# Fitting a nanobody to a peptidase M15C domain

A phenylalanine on a loop of the target lies surrounded by side chains from a nanobody's framework and all three of its binding loops, the CDRs. The target is a peptidase M15C domain-containing protein from Bacillaceae. All structures here are computed, so every effect on binding is a prediction, not a measurement.

Target sequence: MAIKLQTLLNSADECMGSGMNPIVKETMLEVVKLAYEEGIMVRITLGHRSFSQQAQLYGHGRTDKSKPIVTYAKPGQSLYNYGLAVDFVIVGDDGRRAMWTDDKKWTRVAVIAKSLGFVWGGDFSLFKDIPHLEMTGGLSIRNLQQGWRPRLISRIRDQKEDGQ

Starting nanobody: QVQLQESGGGSVQPGGSLTLSCAASGYTSSLGQMGWFRQAPGKENEGVAAIDLGTGSTTYADSVKGRFTISRDNAKDTVYLRMNSLKPEDTAIYYCASVLLLDRGLGEPNYWGQGTQVTVSS

The two are predicted to dock like this:
Amino acid sequence: MAIKLQTLLNSADECMGSGMNPIVKETMLEVVKLAYEEGIMVRITLGHRSFSQQAQLYGHGRTDKSKPIVTYAKPGQSLYNYGLAVDFVIVGDDGRRAMWTDDKKWTRVAVIAKSLGFVWGGDFSLFKDIPHLEMTGGLSIRNLQQGWRPRLISRIRDQKEDGQ
Amino acid sequence: QVQLQESGGGSVQPGGSLTLSCAASGYTSSLGQMGWFRQAPGKENEGVAAIDLGTGSTTYADSVKGRFTISRDNAKDTVYLRMNSLKPEDTAIYYCASVLLLDRGLGEPNYWGQGTQVTVSS
């Protein structure tokens, strides 16, 4: 049974959460929609991660010795803490099975995302991060920790003004 | 904690071959990627090859494509760099590095080995 677009959009919105930068969230929802129109089913697997959630993860292997170390990013040291990054996955038509080996679909979603202003982790040099999309406005983690926030511009509105 | 231990470095003549090993120990289940960097005298550290521990996907620097192969044994805790057709330009200290799954794509590896010297000279 093929998954409906609205189900994918609702799930993506919920996964990204209310802590996302609003331009990043609306743009990622447009990526999900545009991919769907090409027959590519996209789910979001990670969105906003609060500072307290980051602190909990950072505590693994440190304050919580029952678990291994899973990150070196302290609260405020992850783009996900600022709602400026998302992870996605390509899934089958029913929306359940991850399709890690379909390089053409992954690349196509990346092209759509980049056209709307995302930077794709698959373009990183040695340690590529294929599921990763980010929109930092050119700010570094250090800038964000100093209180700077990006002034992002929606590229969706150009398309909406053309009658969509 | 994760510790990385390289081995297999040495001296070889141009055109020769070496295989480097990197054994990971400790809490290795959280690792997402492992790879090799190198630093030649007077040069900046450069990425050489990497392997995704979940998918097996590999990446190579242009300078080594076709000559070097990164691989991983079935135990998942050891990674190899097979270096063929070695050139004097490959002379460097080679470092194993690893990245935690949750820190993928954030710039720098989380763990580094101590380095092993590879020297290619006639």
């Amino acid at each position: 049974m093929a998954i409906k677009l609205q189900t994918l959009l609702n799930s993506a919105d919920e996964c990204m959460g209310s802590g996302m930068n609003p331009i990043v969230k609306e743009t990622m929802l447009e990526v999900v929609k545009l991919a769907y129109e090409e027959g590519i089913m996209v789910r979001i697997t990670l969105g906003h991660r609060s500072f307290s959630q980051q602190a909990q993860l950072y505590g693994h292997g440190r304050t919580d010795k029952s678990k291994p170390i899973v990150t070196y990013a302290k609260p405020g040291q992850s783009l996900y803490n600022y709602g400026l990054a998302v992870d996605f996955v390509i899934v089958g038509d029913d929306g359940r099975r991850a399709m890690w080996t379909d390089d053409k679909k992954w690349t196509r979603v990346a092209v759509i995302a980049k056209s709307l202003g995302f930077v794709w982790g698959g373009d990183f040099s040695l340690f590529k991060d294929i599921p990763h999309l980010e929109m930092t406005g050119g700010l570094s983690i250090r800038n964000l920790q100093q209180g700077w926030r990006p002034r992002l511009i929606s590229r969706i509105r150009d398309q909406k003004e053309d009658g969509q | 904690q994760v510790q990385l231990q390289e081995s297999g470095g040495g001296s070889v003549q141009p055109g020769g071959s070496l295989t480097l090993s990197c054994a990971a120990s400790g809490y290795t289940s959280s690792l997402g990627q492992m790879g090799w960097f190198r630093q030649a005298p007077g040069k900046e550290n450069e990425g050489v090859a990497a392997i995704d521990l979940g998918t097996g996907s590999t990446t190579y620097a242009d300078s080594v494509k076709g000559r070097f192969t990164i691989s991983r044994d079935n135990a998942k805790d050891t990674v190899y760099l097979r270096m063929n057709s070695l050139k004097p330009e490959d002379t460097a200290i080679y470092y194993c590095a690893s990245v935690l799954l949750l820190d993928r794509g954030l710039g720098e590896p989380n763990y580094w080995g101590q380095g092993t010297q590879v020297t290619v000279s006639s």

Numbering runs sequentially along each chain, without an antibody scheme. That phenylalanine, Phe127, belongs to the target loop spanning Phe124 to Asp129. The site also includes a second loop, carrying Pro68 to Tyr72, and Leu57 on a helix. Each design is compared with its parent, the best design so far.

## Around the two target loops

Q: Binder Gly35, in CDR1, only grazes target Phe127. What does G35N do?

A: The mutation is expected to reduce affinity. Asn35 rests against Phe127, but binder Ala50 loses contact with target Leu126 and Phe127. The added side chain may crowd the loop out of its seat.

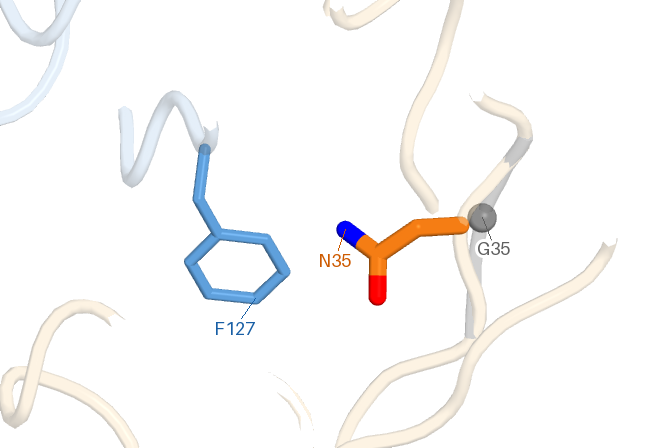
G35N beside target Phe127, with the old binder laid onto the new pose, the old side chain in gray, the new in orange and the target in blue. Only one of the repeated predictions is pictured each time, with dashes for its possible hydrogen bonds; only those that persist from model to model count as bonds in the text.

Q: Binder Tyr27, also in CDR1, leans on target Pro68. How does Y27L fare?

A: It is predicted to diminish binding. Leu27 finds no lasting target contact, and the salt bridge between binder Arg104 and target Asp129 disappears. Aromatic rings stack well on proline, and leucine probably lacks the reach to substitute.

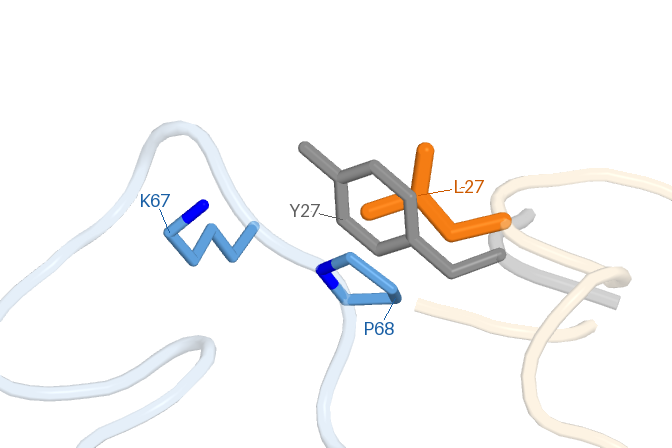
Y27L with target Lys67 and Pro68.

Q: In CDR3, binder Asn110 lies against target Tyr72. What follows from N110F?

A: This design is expected to reduce affinity sharply. No reliable bound arrangement emerges, so its contacts cannot be read. A larger, nonpolar side chain may fit poorly beside the tyrosine.

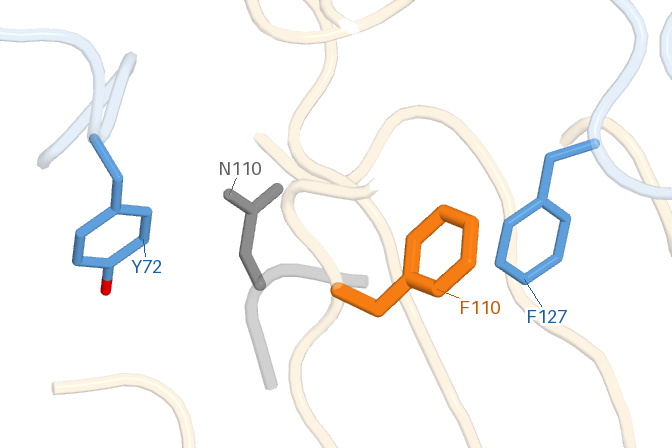
N110F with target Tyr72 and Phe127.

Q: Binder Ala50, in CDR2, touches target Leu126 and Phe127. What happens with A50I?

A: Diminished binding is predicted. Ile50 keeps Phe127, but both it and the binder's framework residue Phe37 lose Leu126. The branched side chain probably takes up room that the target leucine needs.

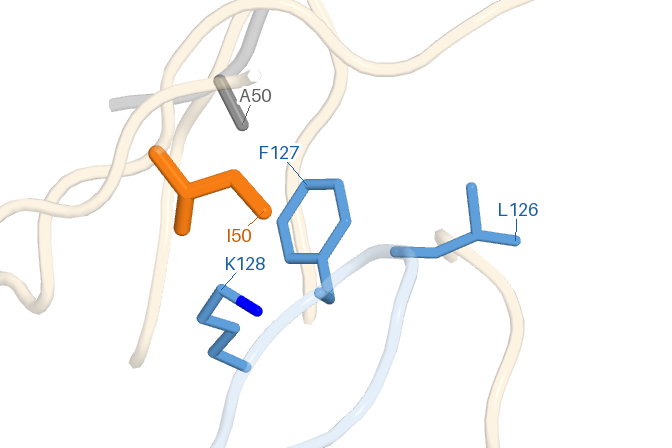
A50I with target Leu126, Phe127 and Lys128.

## CDR3 and the rim of the site

Q: Binder Arg104 lies along target Asp129 and forms a salt bridge with it. What is the effect of R104V?

A: It is expected to enhance affinity, and this design becomes the parent. Val104 still touches Asp129, without the charge pairing. Salt bridges can repay little of the cost of shedding water and immobilizing a long side chain, which may favor compact valine here.

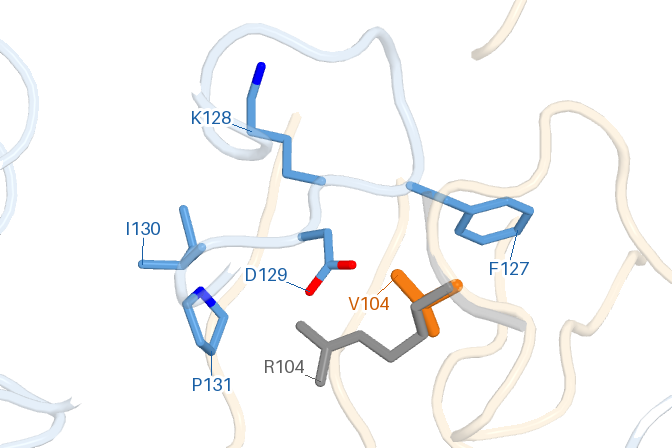
R104V with the target stretch from Phe127 to Pro131, including Asp129.

Q: Binder Leu100 spans target Val70, Thr71 and Tyr72. What does L100P do?

A: The mutation is predicted to diminish binding greatly, and the nanobody can no longer be placed with confidence. Proline offers less nonpolar reach than leucine and restricts the backbone, either of which could unsettle CDR3.

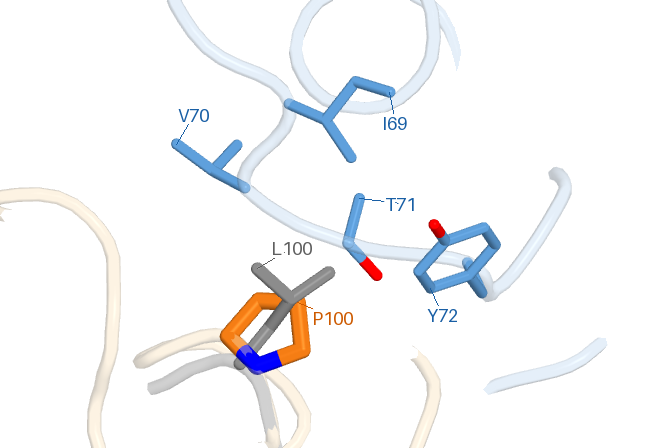
L100P with target Ile69, Val70, Thr71 and Tyr72.

Q: Binder Leu106 just brushes target Ala73 and Gln77. How does L106G compare with the parent?

A: It is expected to reduce affinity substantially. The nanobody shifts, and the Gly106 backbone hydrogen-bonds to target Glu134. Binder Tyr27 moves from target Pro68 to Tyr72, which also gains a hydrogen bond from the backbone of binder Thr28. At target Val70, binder Leu31 replaces Ser30 and Leu100. Leucine may therefore help hold CDR3 in shape despite its light contact.

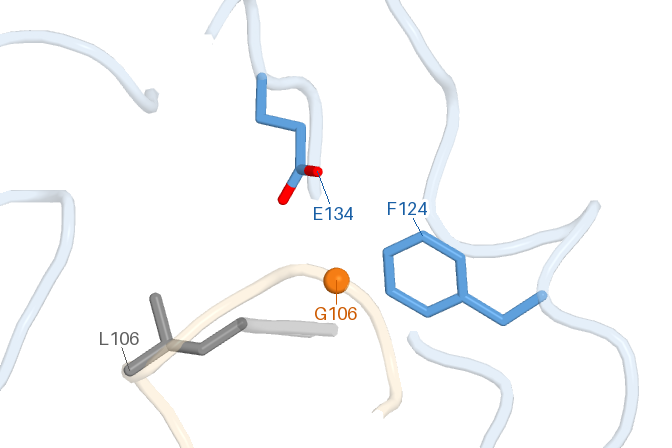
L106G with target Phe124 and Glu134, the old binder laid onto the new pose.

Q: Binder Thr55, in CDR2, has no consistent partner on the target. What comes of T55F?

A: Predicted affinity is essentially unchanged, and the parent stays. Phe55 reaches target Trp100, but this peripheral aromatic contact may bury too little surface to matter.

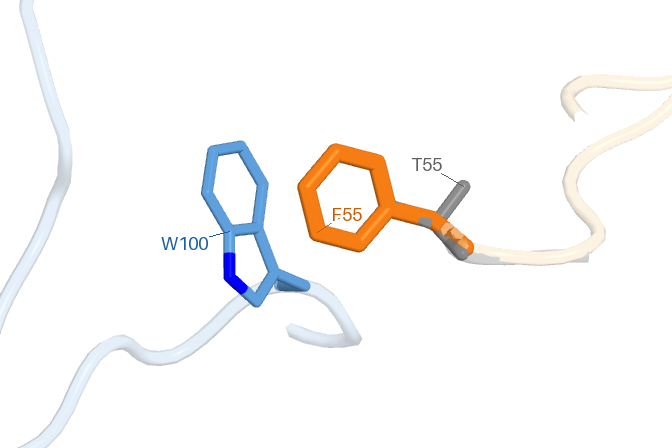
T55F with target Trp100.

## CDR3 against Tyr72, Phe127 and their neighbors

Q: Back at binder Leu100, which covers target Val70 through Tyr72, what does L100G do?

A: Greatly diminished binding is predicted, with no dependable model of the complex. Glycine loosens a backbone whereas proline stiffens it, so their shared outcome points to the missing leucine side chain as the likely cause.

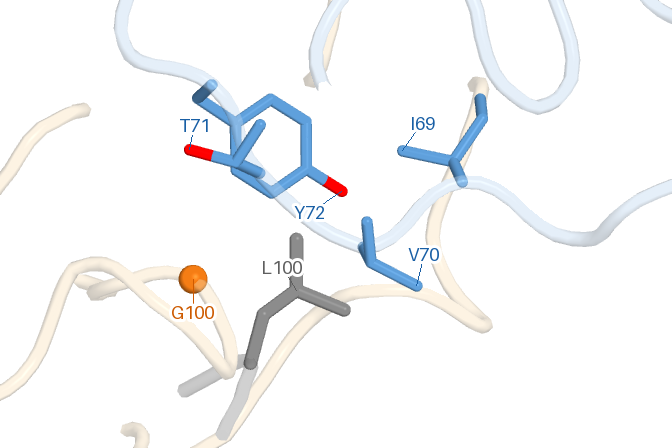
L100G with target Ile69, Val70, Thr71 and Tyr72.

Q: N110L puts leucine in place of the binder asparagine that touches target Tyr72. What is the result?

A: The mutation is expected to reduce affinity severely, and the binding geometry becomes uncertain. Leucine is much nearer to asparagine in size than phenylalanine is, which suggests that the polar amide or its flat shape matters here.

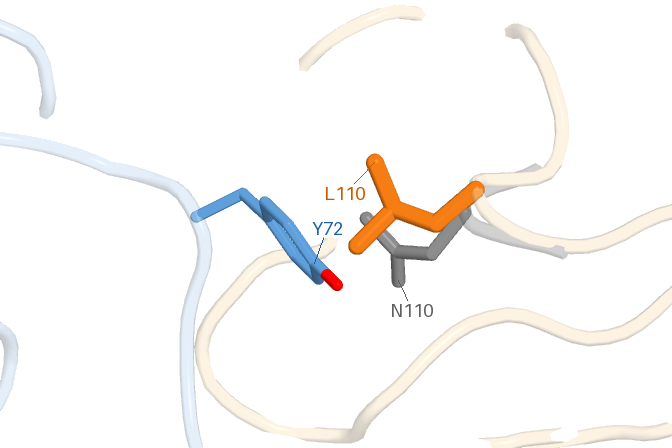
N110L with target Tyr72, the variant laid onto the parent's pose.

Q: At the base of CDR3, binder Ala97 contacts target Phe127 in the parent. How does A97P fare?

A: It is predicted to diminish binding markedly. Pro97 still meets Phe127, so the contacts do not explain the loss. Proline lacks a backbone NH and may disturb the strand leading into CDR3.

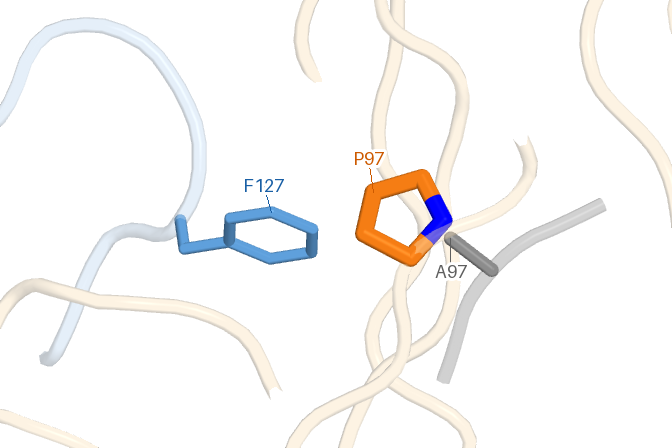
A97P with target Phe127.

Q: Binder Leu102 nestles among target Leu57, Val70 and Thr71. What happens with L102V?

A: Reduced affinity is expected. Val102 touches the same residues, leaving no lost partner to account for the result. The shorter side chain may simply fill this largely nonpolar space less snugly.

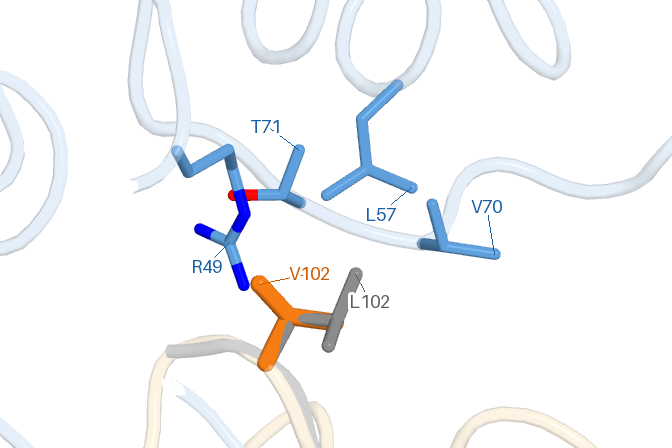
L102V with target Arg49, Leu57, Val70 and Thr71.

Q: Binder Val99 sits against target Phe127. What is the effect of V99F?

A: This design is predicted to diminish binding steeply. Phe99 keeps the contact, but binder Pro109 loses its own with Phe127. The extra ring probably overfills the pocket around the target's phenylalanine.

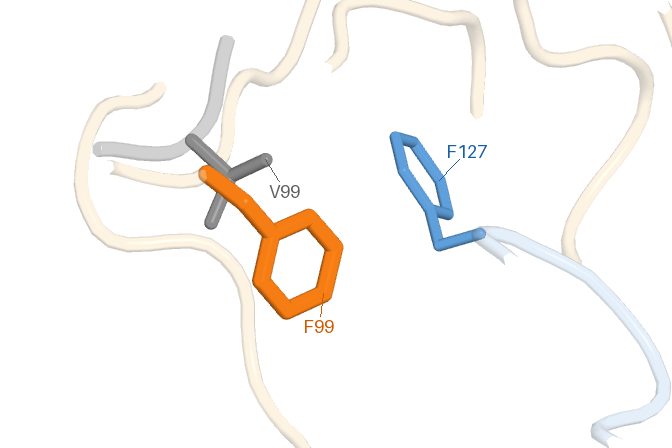
V99F with target Phe127.

Q: Binder Leu101 makes no sustained contact with the target. What does L101K do?

A: It is predicted to boost binding, and joins R104V in the new parent. Lys101 has no stable target partner either, so direct contacts cannot explain the gain. A charged side chain may suit a water-facing position better, perhaps favoring the bound shape of CDR3.

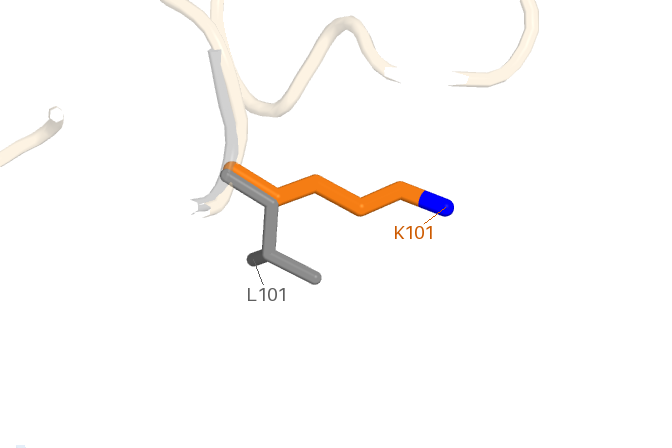
L101K, with no target residue near enough to be drawn.

Q: Binder Tyr111 presses against target Tyr72 and hydrogen-bonds to it. What follows from Y111D?

A: The mutation is expected to reduce affinity greatly. Asp111 keeps both kinds of interaction with Tyr72. Elsewhere, the backbone of binder Gly105 gains a hydrogen bond to target Asp129, while binder Gln1 loses touch with target Ile69. These changes hardly explain so large a drop; aspartate probably cannot replace the ring's broad surface, and its charge may be costly to bury.

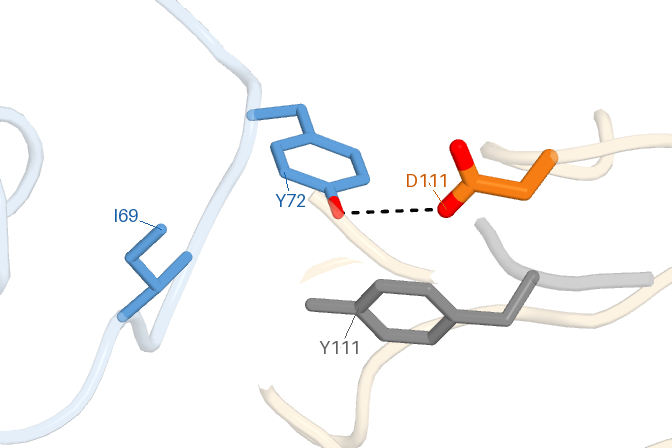
Y111D with target Ile69 and Tyr72.

## The whole interface

The best design is R104V/L101K, which is expected to enhance affinity greatly over the starting nanobody.

Final sequence: QVQLQESGGGSVQPGGSLTLSCAASGYTSSLGQMGWFRQAPGKENEGVAAIDLGTGSTTYADSVKGRFTISRDNAKDTVYLRMNSLKPEDTAIYYCASVLKLDVGLGEPNYWGQGTQVTVSS

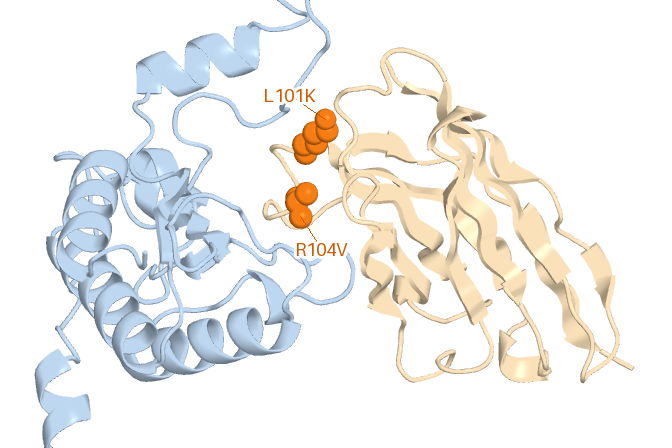
The final complex, with the target in pale blue, the binder in pale orange and the R104V/L101K side chains as orange spheres.

The predictions favor a binder that holds both target loops. Target Phe127 is enclosed by binder Gln33, Phe37, Ala50, Val99 and Pro109, with binder Thr59 alongside target Leu126 and Lys128. This pocket appears to need its small residues: glycine at 35, alanine at 50 and valine at 99 each outperform the larger replacement tried.

Against the other loop, the models favor leucine at binder positions 100 and 102, with polar Asn110 and aromatic Tyr111 beside target Tyr72 and aromatic Tyr27 on target Pro68. Binder Ser30 and Asp103 supply modeled hydrogen bonds, though neither is varied here.

The predicted gains come from compact valine at binder position 104 and charged lysine at 101, neither of which adds a target partner. The predictions argue against crowding target Phe127, making binder position 110 nonpolar, trading the ring at 111 for a charge, and placing proline at 97 or 100 or glycine at 100 or 106.